Researcher: A phenylalanine amid lysines and arginines marks this site on a bacterial cytoplasmic protein.

The target sequence is: MSNNDIMRGFRYALDIKDSEMVEAFKISGYELTVEDLKNFLKKDSEEGQVKCNDRIMTLFLDGFITLKRGKKEPKEGEVKKPEKKLTNNMILKKMQISLNLRSDDMLKIFKAAGLELSNSELSALFRNKSHKNYMECGDKFMRNFLKGLTITYRG

The starting minibinder is: GLEDLGNYETPEELAEALYYLIIEMIENGASEDEIEEALEAFYLAAIDSGLDYEDEQDEIERALQ

In silico complex, binder last:
Amino acid sequence: MSNNDIMRGFRYALDIKDSEMVEAFKISGYELTVEDLKNFLKKDSEEGQVKCNDRIMTLFLDGFITLKRGKKEPKEGEVKKPEKKLTNNMILKKMQISLNLRSDDMLKIFKAAGLELSNSELSALFRNKSHKNYMECGDKFMRNFLKGLTITYRG
Amino acid sequence: GLEDLGNYETPEELAEALYYLIIEMIENGASEDEIEEALEAFYLAAIDSGLDYEDEQDEIERALQ
């Protein structure tokens, strides 16, 4: 799955309005038009799709967290974070934070899509990549999470 | 113990609690399986906290190396 696929699926599941998405980007300091946004949301088969790279996805998700949860308190002396590769595990964490989902909410969302996770598997999805019991959030997990969100939020 | 994984107000408090939990378990001779069970419980509590602990998680993992 591309970041475009994930962004489009997340937007659909939560029925996020174009204005809310533009505002999330603006909160992160990234100005875009509604036309620019629509090009990110295009399917791979549609002409004029613009690639949603890791920087763009991070800017959206961080801005969306702020939009939904309010500003987090900065650390004293905090500096601009270095850029990281954005993994699907990090995307999953940011979605979870933005929606204030608890661990049992997460399990129910996966179950709604037909994927039953144990507590151990859920814990493993949220661990650091360097951890010995880290579980990669592959396409299977991400597709089922987005499907479960759609069922849960759109019914 | 695991009951010490209660509500935390900041990601830094969560990170500190994890660090001291693991250190205490190692010092008391906890098995690898017991430490793993505690880590599982900790990360489920972290999810439930709603805190954005991404940066602190990296610091914890490095400190435990």

Modeller: All structures and binding effects here are inferred by computation rather than observed. The binder meets the target mainly through its second helix and the following loop. Each candidate mutates the template, meaning the best binder so far.

Researcher: Binder Asp48 hydrogen-bonds to target Arg102 and Ser103, Tyr53 grazes target Phe126, and Asp58 engages target Lys84 and Asn128. How would binding shift with p.Asp48Thr/p.Tyr53Phe/p.Asp58Thr?

Modeller: It would likely weaken. No reliable pose emerges. Removing two interacting carboxylates may be costly on this basic surface, but no single mutation can be blamed.

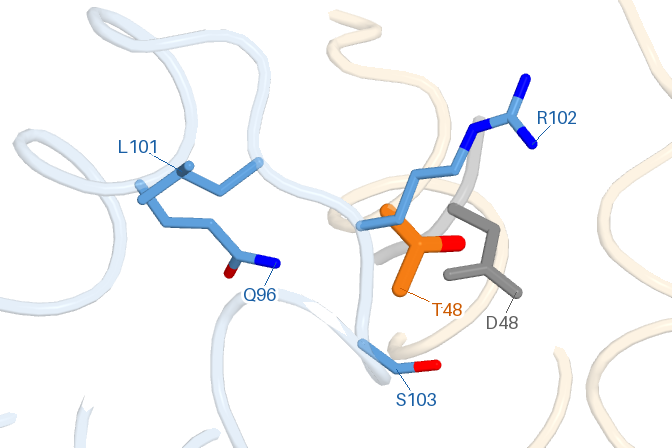
The p.Asp48Thr site, with the old side chain gray, the new one orange, and target Gln96, Leu101, Arg102 and Ser103 blue. Dashes in these pictures mark polar contacts in a single prediction; some don't hold up in repeat predictions, and the text doesn't count them.

Researcher: What consequence does p.Asp48Trp have, replacing only that partner of target Arg102 and Ser103?

Modeller: Predicted binding becomes far weaker, with no dependable placement. Aspartate accepts hydrogen bonds from the serine's backbone and side chain, a role a bulky indole probably cannot fill.

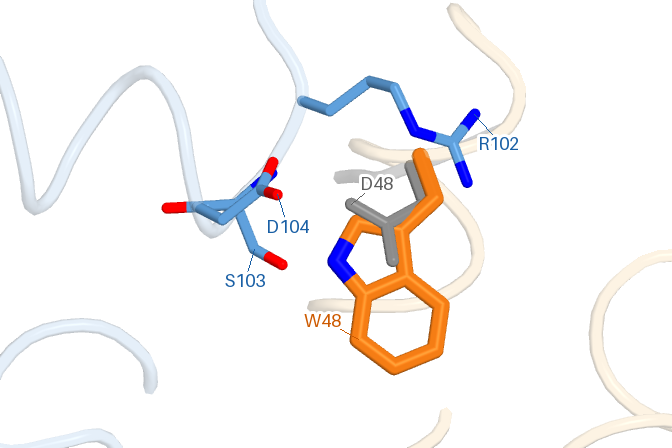
The p.Asp48Trp variant laid onto the template's pose, beside target Arg102, Ser103 and Asp104.

Researcher: In the binder's loop, the Gly50 backbone hydrogen-bonds to target Arg69. True or false: p.Gly50Glu binds less tightly than the template.

Modeller: True, it is predicted to bind far less tightly, and its pose is uncertain. The loop may need glycine's small size or unusual backbone angles.

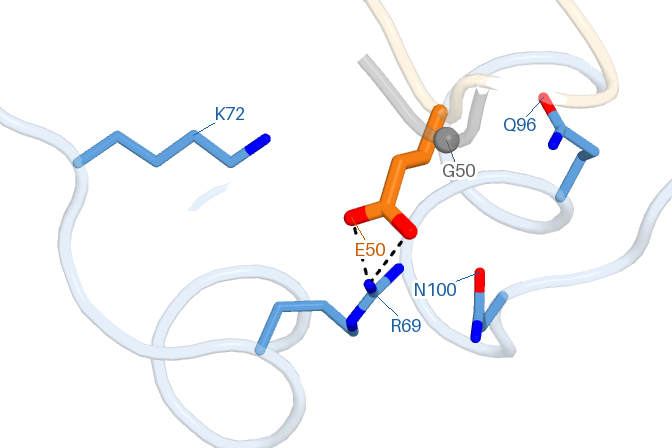
The p.Gly50Glu site with target Arg69, Lys72, Gln96 and Asn100.

Researcher: Glu59 begins the binder's third helix and has no steady target contact. Is p.Glu59Leu deleterious?

Modeller: No, it is modelled as neutral, so the template stays. Leucine finds no lasting partner either. Hydrogen bonds to target Arg69, Lys93 and Arg102 disappear elsewhere, without evident cost.

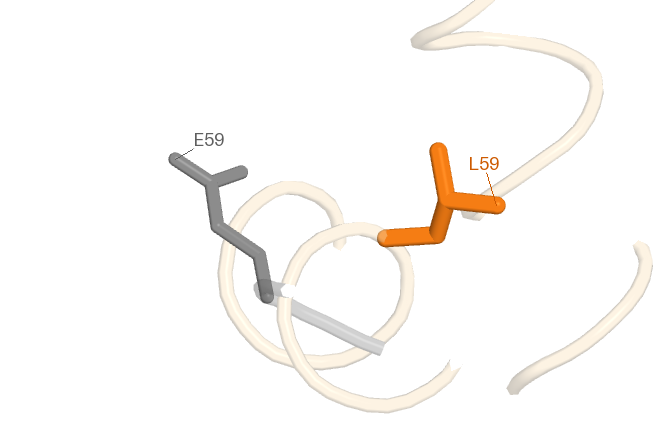
The p.Glu59Leu site, with the old binder laid onto the new pose and no target residue near enough to draw.

Researcher: Further along that helix, Glu61 rests against target Asn128. How would binding shift with p.Glu61Thr?

Modeller: It would probably strengthen, and this becomes the template. Thr61 sits against target Ser130, while binder Glu54 and Asp55 gain salt bridges to target Lys93 and Lys84, respectively. Backbone bonds to target Arg69 and Arg102 are lost, and binder Asp52 approaches the like-charged target Asp62. The benefit may come from the loop resettling overall.

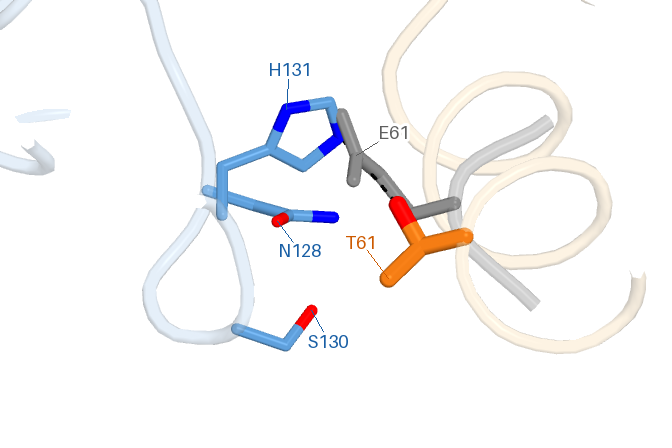
The p.Glu61Thr site with target Asn128, Ser130 and His131.

Researcher: Binder Asp55 now pairs with target Lys84. What consequence does p.Asp55Glu have?

Modeller: Essentially none is predicted, and it is not kept. The longer side chain loses that bridge and only brushes target Lys80, and binder Glu32 loses its bridge to target Lys132. Such pairs may individually contribute little, since water competes for them.

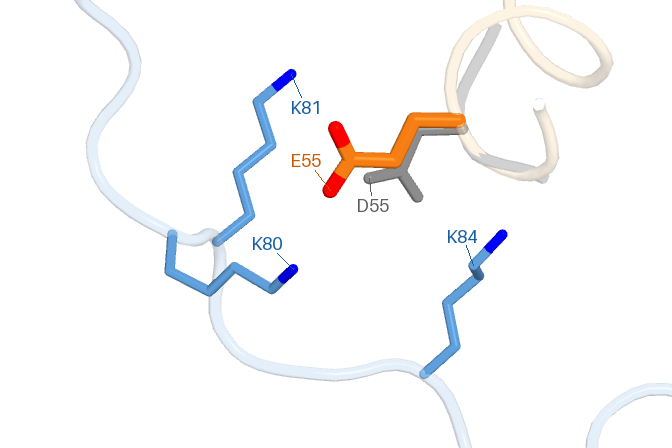
The p.Asp55Glu site with target Lys80, Lys81 and Lys84.

Researcher: Leu44, on the binder's second helix, lies against target Asn119 and Leu122. True or false: p.Leu44Glu binds less tightly than the template.

Modeller: True, computed binding is weaker. Glutamate gives up those contacts and merely skims target Ser103. A charged group is probably a poor substitute for nonpolar packing against the target's leucine.

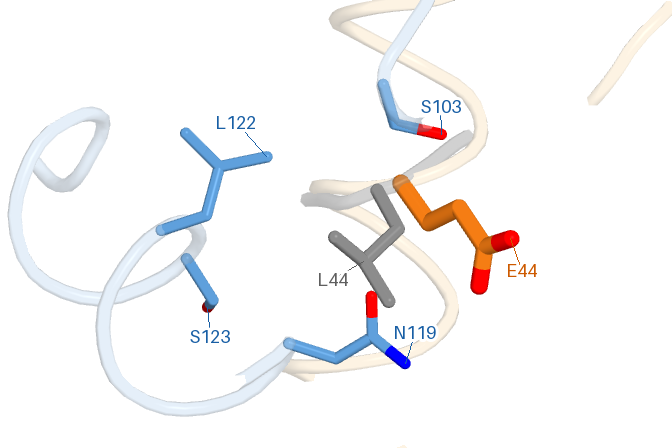
The p.Leu44Glu site with target Ser103, Asn119, Leu122 and Ser123.

Researcher: Binder Glu59 still has no steady partner. Is p.Glu59Pro deleterious?

Modeller: No, it is predicted to be advantageous and joins p.Glu61Thr in the template. Proline makes no stable contact itself, but the backbones of binder Tyr53 and Asp55 gain hydrogen bonds to target Lys93 and Asn128, while loop salt bridges to target Lys93 and Lys84 are lost. Since leucine is neutral here, charge removal alone seems an unlikely explanation. Proline suits the start of a helix and may steady the adjoining loop.

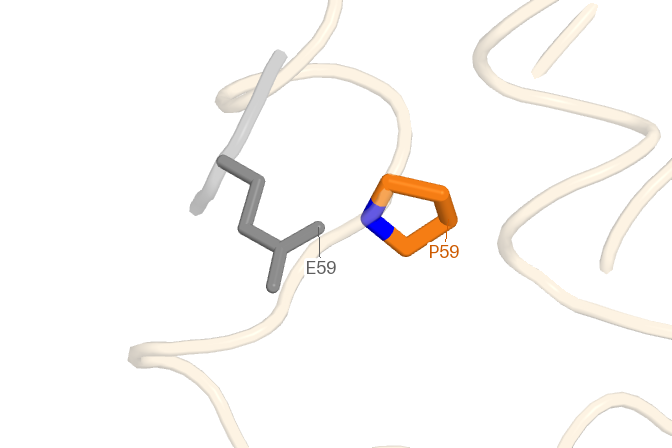
The p.Glu59Pro site, with the old binder laid onto the new pose and no target residue near enough to draw.

Researcher: Binder Gly50 now lightly touches target Gln96 and Ile97. How would binding shift with p.Gly50Arg?

Modeller: It would likely weaken greatly, leaving no trustworthy pose. Both charges fare badly here, which suggests a limit on space or backbone shape.

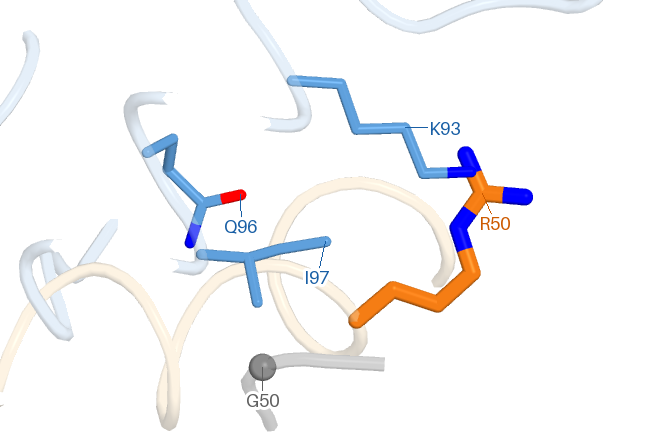
The p.Gly50Arg variant laid onto the template's pose, beside target Lys93, Gln96 and Ile97.

Researcher: In the binder's loop, Leu51 grazes target Ile97, while Asp55 and Asp58 contact target Asn128. What consequence does p.Leu51Glu/p.Asp55Glu/p.Asp58Glu have?

Modeller: Modelled binding becomes much weaker, and the new contacts cannot be assigned. Because p.Asp55Glu alone is neutral on an earlier template, suspicion falls on the other two, though neither is isolated.

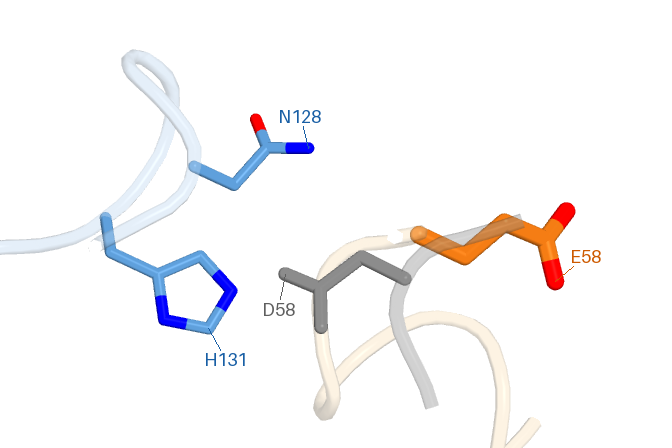
The p.Asp58Glu site, with the variant laid onto the template's pose beside target Asn128 and His131.

Researcher: Binder Glu36 bonds with target Arg127 and Asn133, Leu39 brushes that arginine, and Asp52 leans on target Ile97. True or false: p.Glu36Gly/p.Leu39Arg/p.Asp52Pro binds less tightly than the template.

Modeller: True, far weaker binding is expected, with no clear pose. Losing a salt bridge, adding positive charge near an arginine and constraining the loop could each contribute.

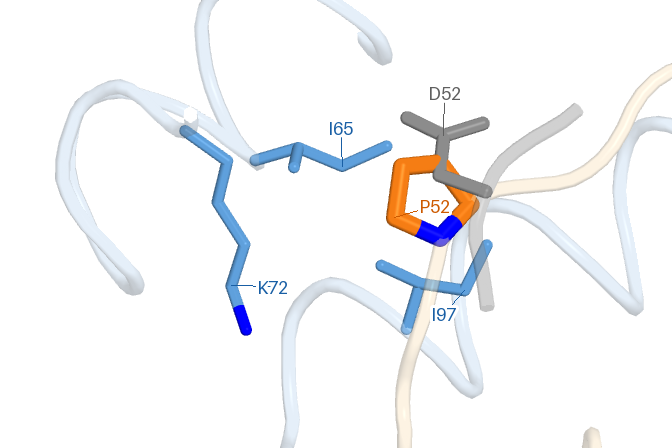
The p.Asp52Pro site with target Ile65, Lys72 and Ile97.

Researcher: Binder Ile47 nestles among target Gln96, Arg102, Ser103, Leu122 and Phe126. Binder Tyr53 bonds through its backbone to target Lys93, and Asp58 touches target Asn128. Is p.Ile47Trp/p.Tyr53Gln/p.Asp58Thr deleterious?

Modeller: Yes, severely so in the prediction, which yields no convincing complex. Tryptophan may overfill the isoleucine's pocket, but the accompanying mutations could also matter.

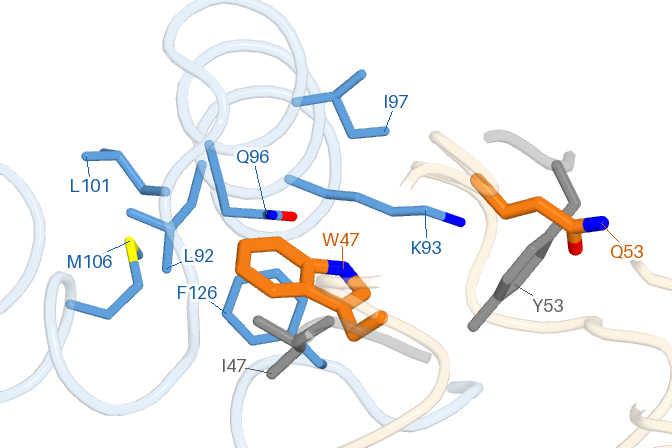
The p.Ile47Trp/p.Tyr53Gln sites, with the variant laid onto the template's pose near target Lys93, Gln96, Ile97 and Phe126.

Researcher: Binder Thr61 now hydrogen-bonds to target His131. How would binding shift with the reversion p.Thr61Glu?

Modeller: It would probably not shift, so threonine stays. Glutamate only skims target Asn128, Ser130 and His131. The contacts do not explain why threonine's earlier advantage fades; perhaps it matters less with binder Pro59 present.

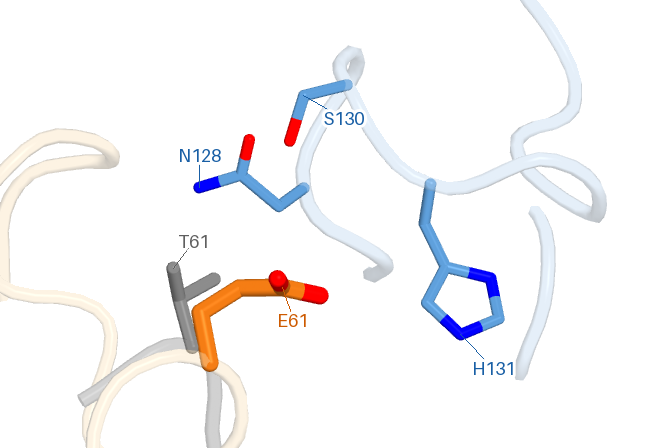
The p.Thr61Glu site with target Asn128, Ser130 and His131.

Researcher: Tyr43, on the binder's second helix, lies against target Phe126, Arg127 and His131 and hydrogen-bonds to that histidine. What consequence does p.Tyr43Leu have?

Modeller: Predicted binding becomes far weaker. Leucine contacts target Ser123, Phe126 and Arg127 but loses the histidine. The site probably rewards tyrosine's reach, with both a broad ring and a hydroxyl.

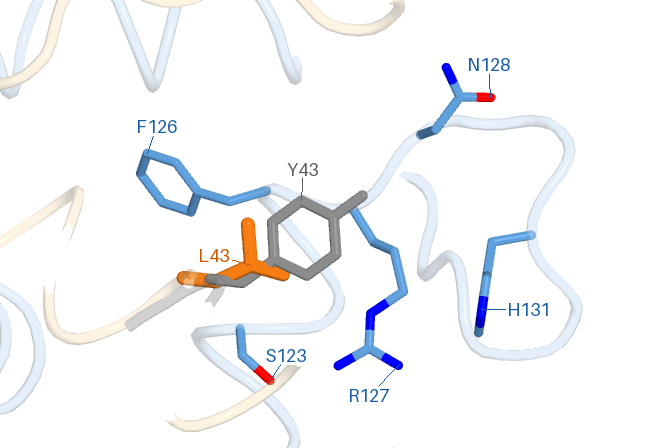
The p.Tyr43Leu site with target Ser123, Phe126, Arg127, Asn128 and His131.

Researcher: Pro11, in the binder's first helix, has no steady partner, while binder Asp48 and Tyr53 bond to target Ser103 and Lys93, respectively. True or false: p.Pro11Leu/p.Asp48Glu/p.Tyr53Glu binds less tightly than the template.

Modeller: True, computed binding is much weaker and the pose unresolved. Glutamate may be too long for the serine's hydrogen bonds, consistent with the other Asp48 replacements, but its effect is not separable here.

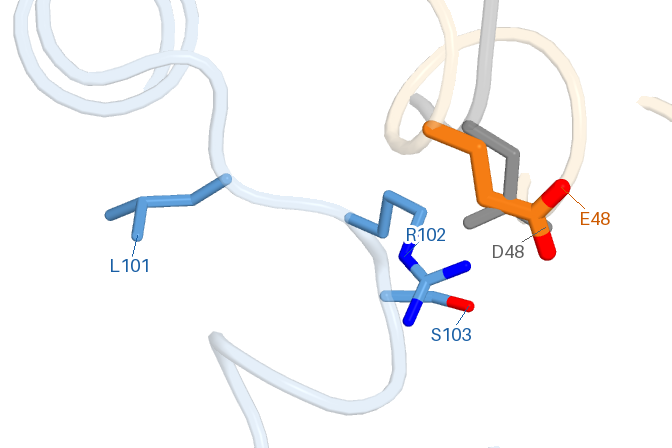
The p.Asp48Glu site, with the variant laid onto the template's pose beside target Leu101, Arg102 and Ser103.

Researcher: Glu40, on the binder's second helix, hydrogen-bonds to target Ser120. In the binder's loop, the Asp55 backbone bonds to target Asn128, and Gln57 has no steady contact. Is p.Glu40Asp/p.Asp55Glu/p.Gln57Asp deleterious?

Modeller: No, it is predicted to be advantageous, and all three enter the template. Asp40 hydrogen-bonds to target Ser120 and Ser123 and forms a salt bridge with target Arg127. Glu55 keeps the backbone bond, and Asp57 remains unpartnered. The backbones of binder Glu36 and Asp48 gain bonds to target Arg127 and Arg102, and binder Leu51 takes over from Tyr53 in bonding to target Lys93. The shorter acid at position 40 plausibly fits better, but no candidate isolates it.

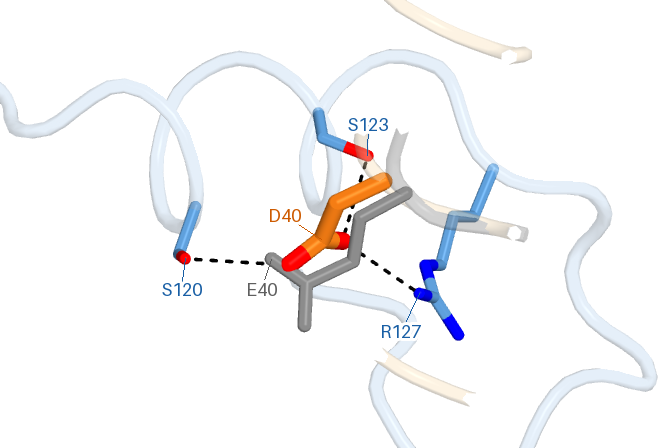
The p.Glu40Asp site with target Ser120, Ser123 and Arg127.

Researcher: Which design is best overall?

Modeller: The one carrying p.Glu40Asp/p.Asp55Glu/p.Gln57Asp/p.Glu59Pro/p.Glu61Thr, predicted to bind far better than the start, with a confidently modelled interface.

Its sequence is: GLEDLGNYETPEELAEALYYLIIEMIENGASEDEIEEALDAFYLAAIDSGLDYEEEDDPITRALQ

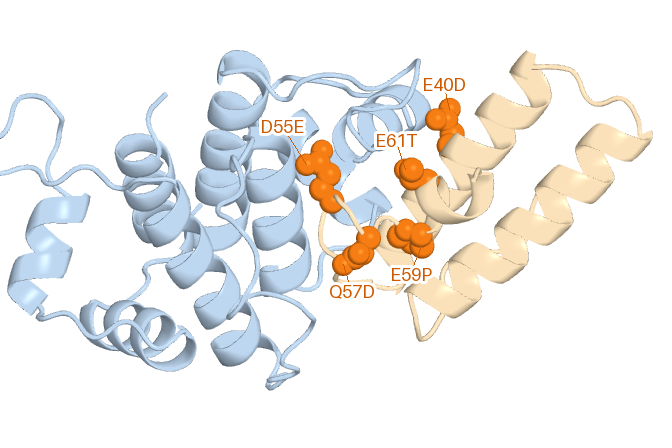
The whole final complex, target pale blue and binder pale orange, with side chains that differ from the start as orange spheres.

Researcher: What does this target want from a binder?

Modeller: The predictions favor a helix with a nonpolar centre flanked by acids. Binder Tyr43, Leu44 and Ile47 cover target Leu122 and Phe126. That suggests an aromatic able to hydrogen-bond to target His131 at position 43, a hydrophobic side chain at 44, and probably a compact one at 47. At one end, binder Asp48 offers a short carboxylate to target Ser103. At the other, binder Glu36 and Asp40 meet target Arg127.

Beyond that helix, they favor an acidic loop facing the target's lysines, with glycine at binder position 50 and proline at 59 to start the next helix. Position 55 accepts either acid, and threonine's benefit at 61 depends on context. They argue against bulk at 48, large charged residues at 50, an acid at 44, and trading the tyrosine at 43 for a shorter aliphatic side chain.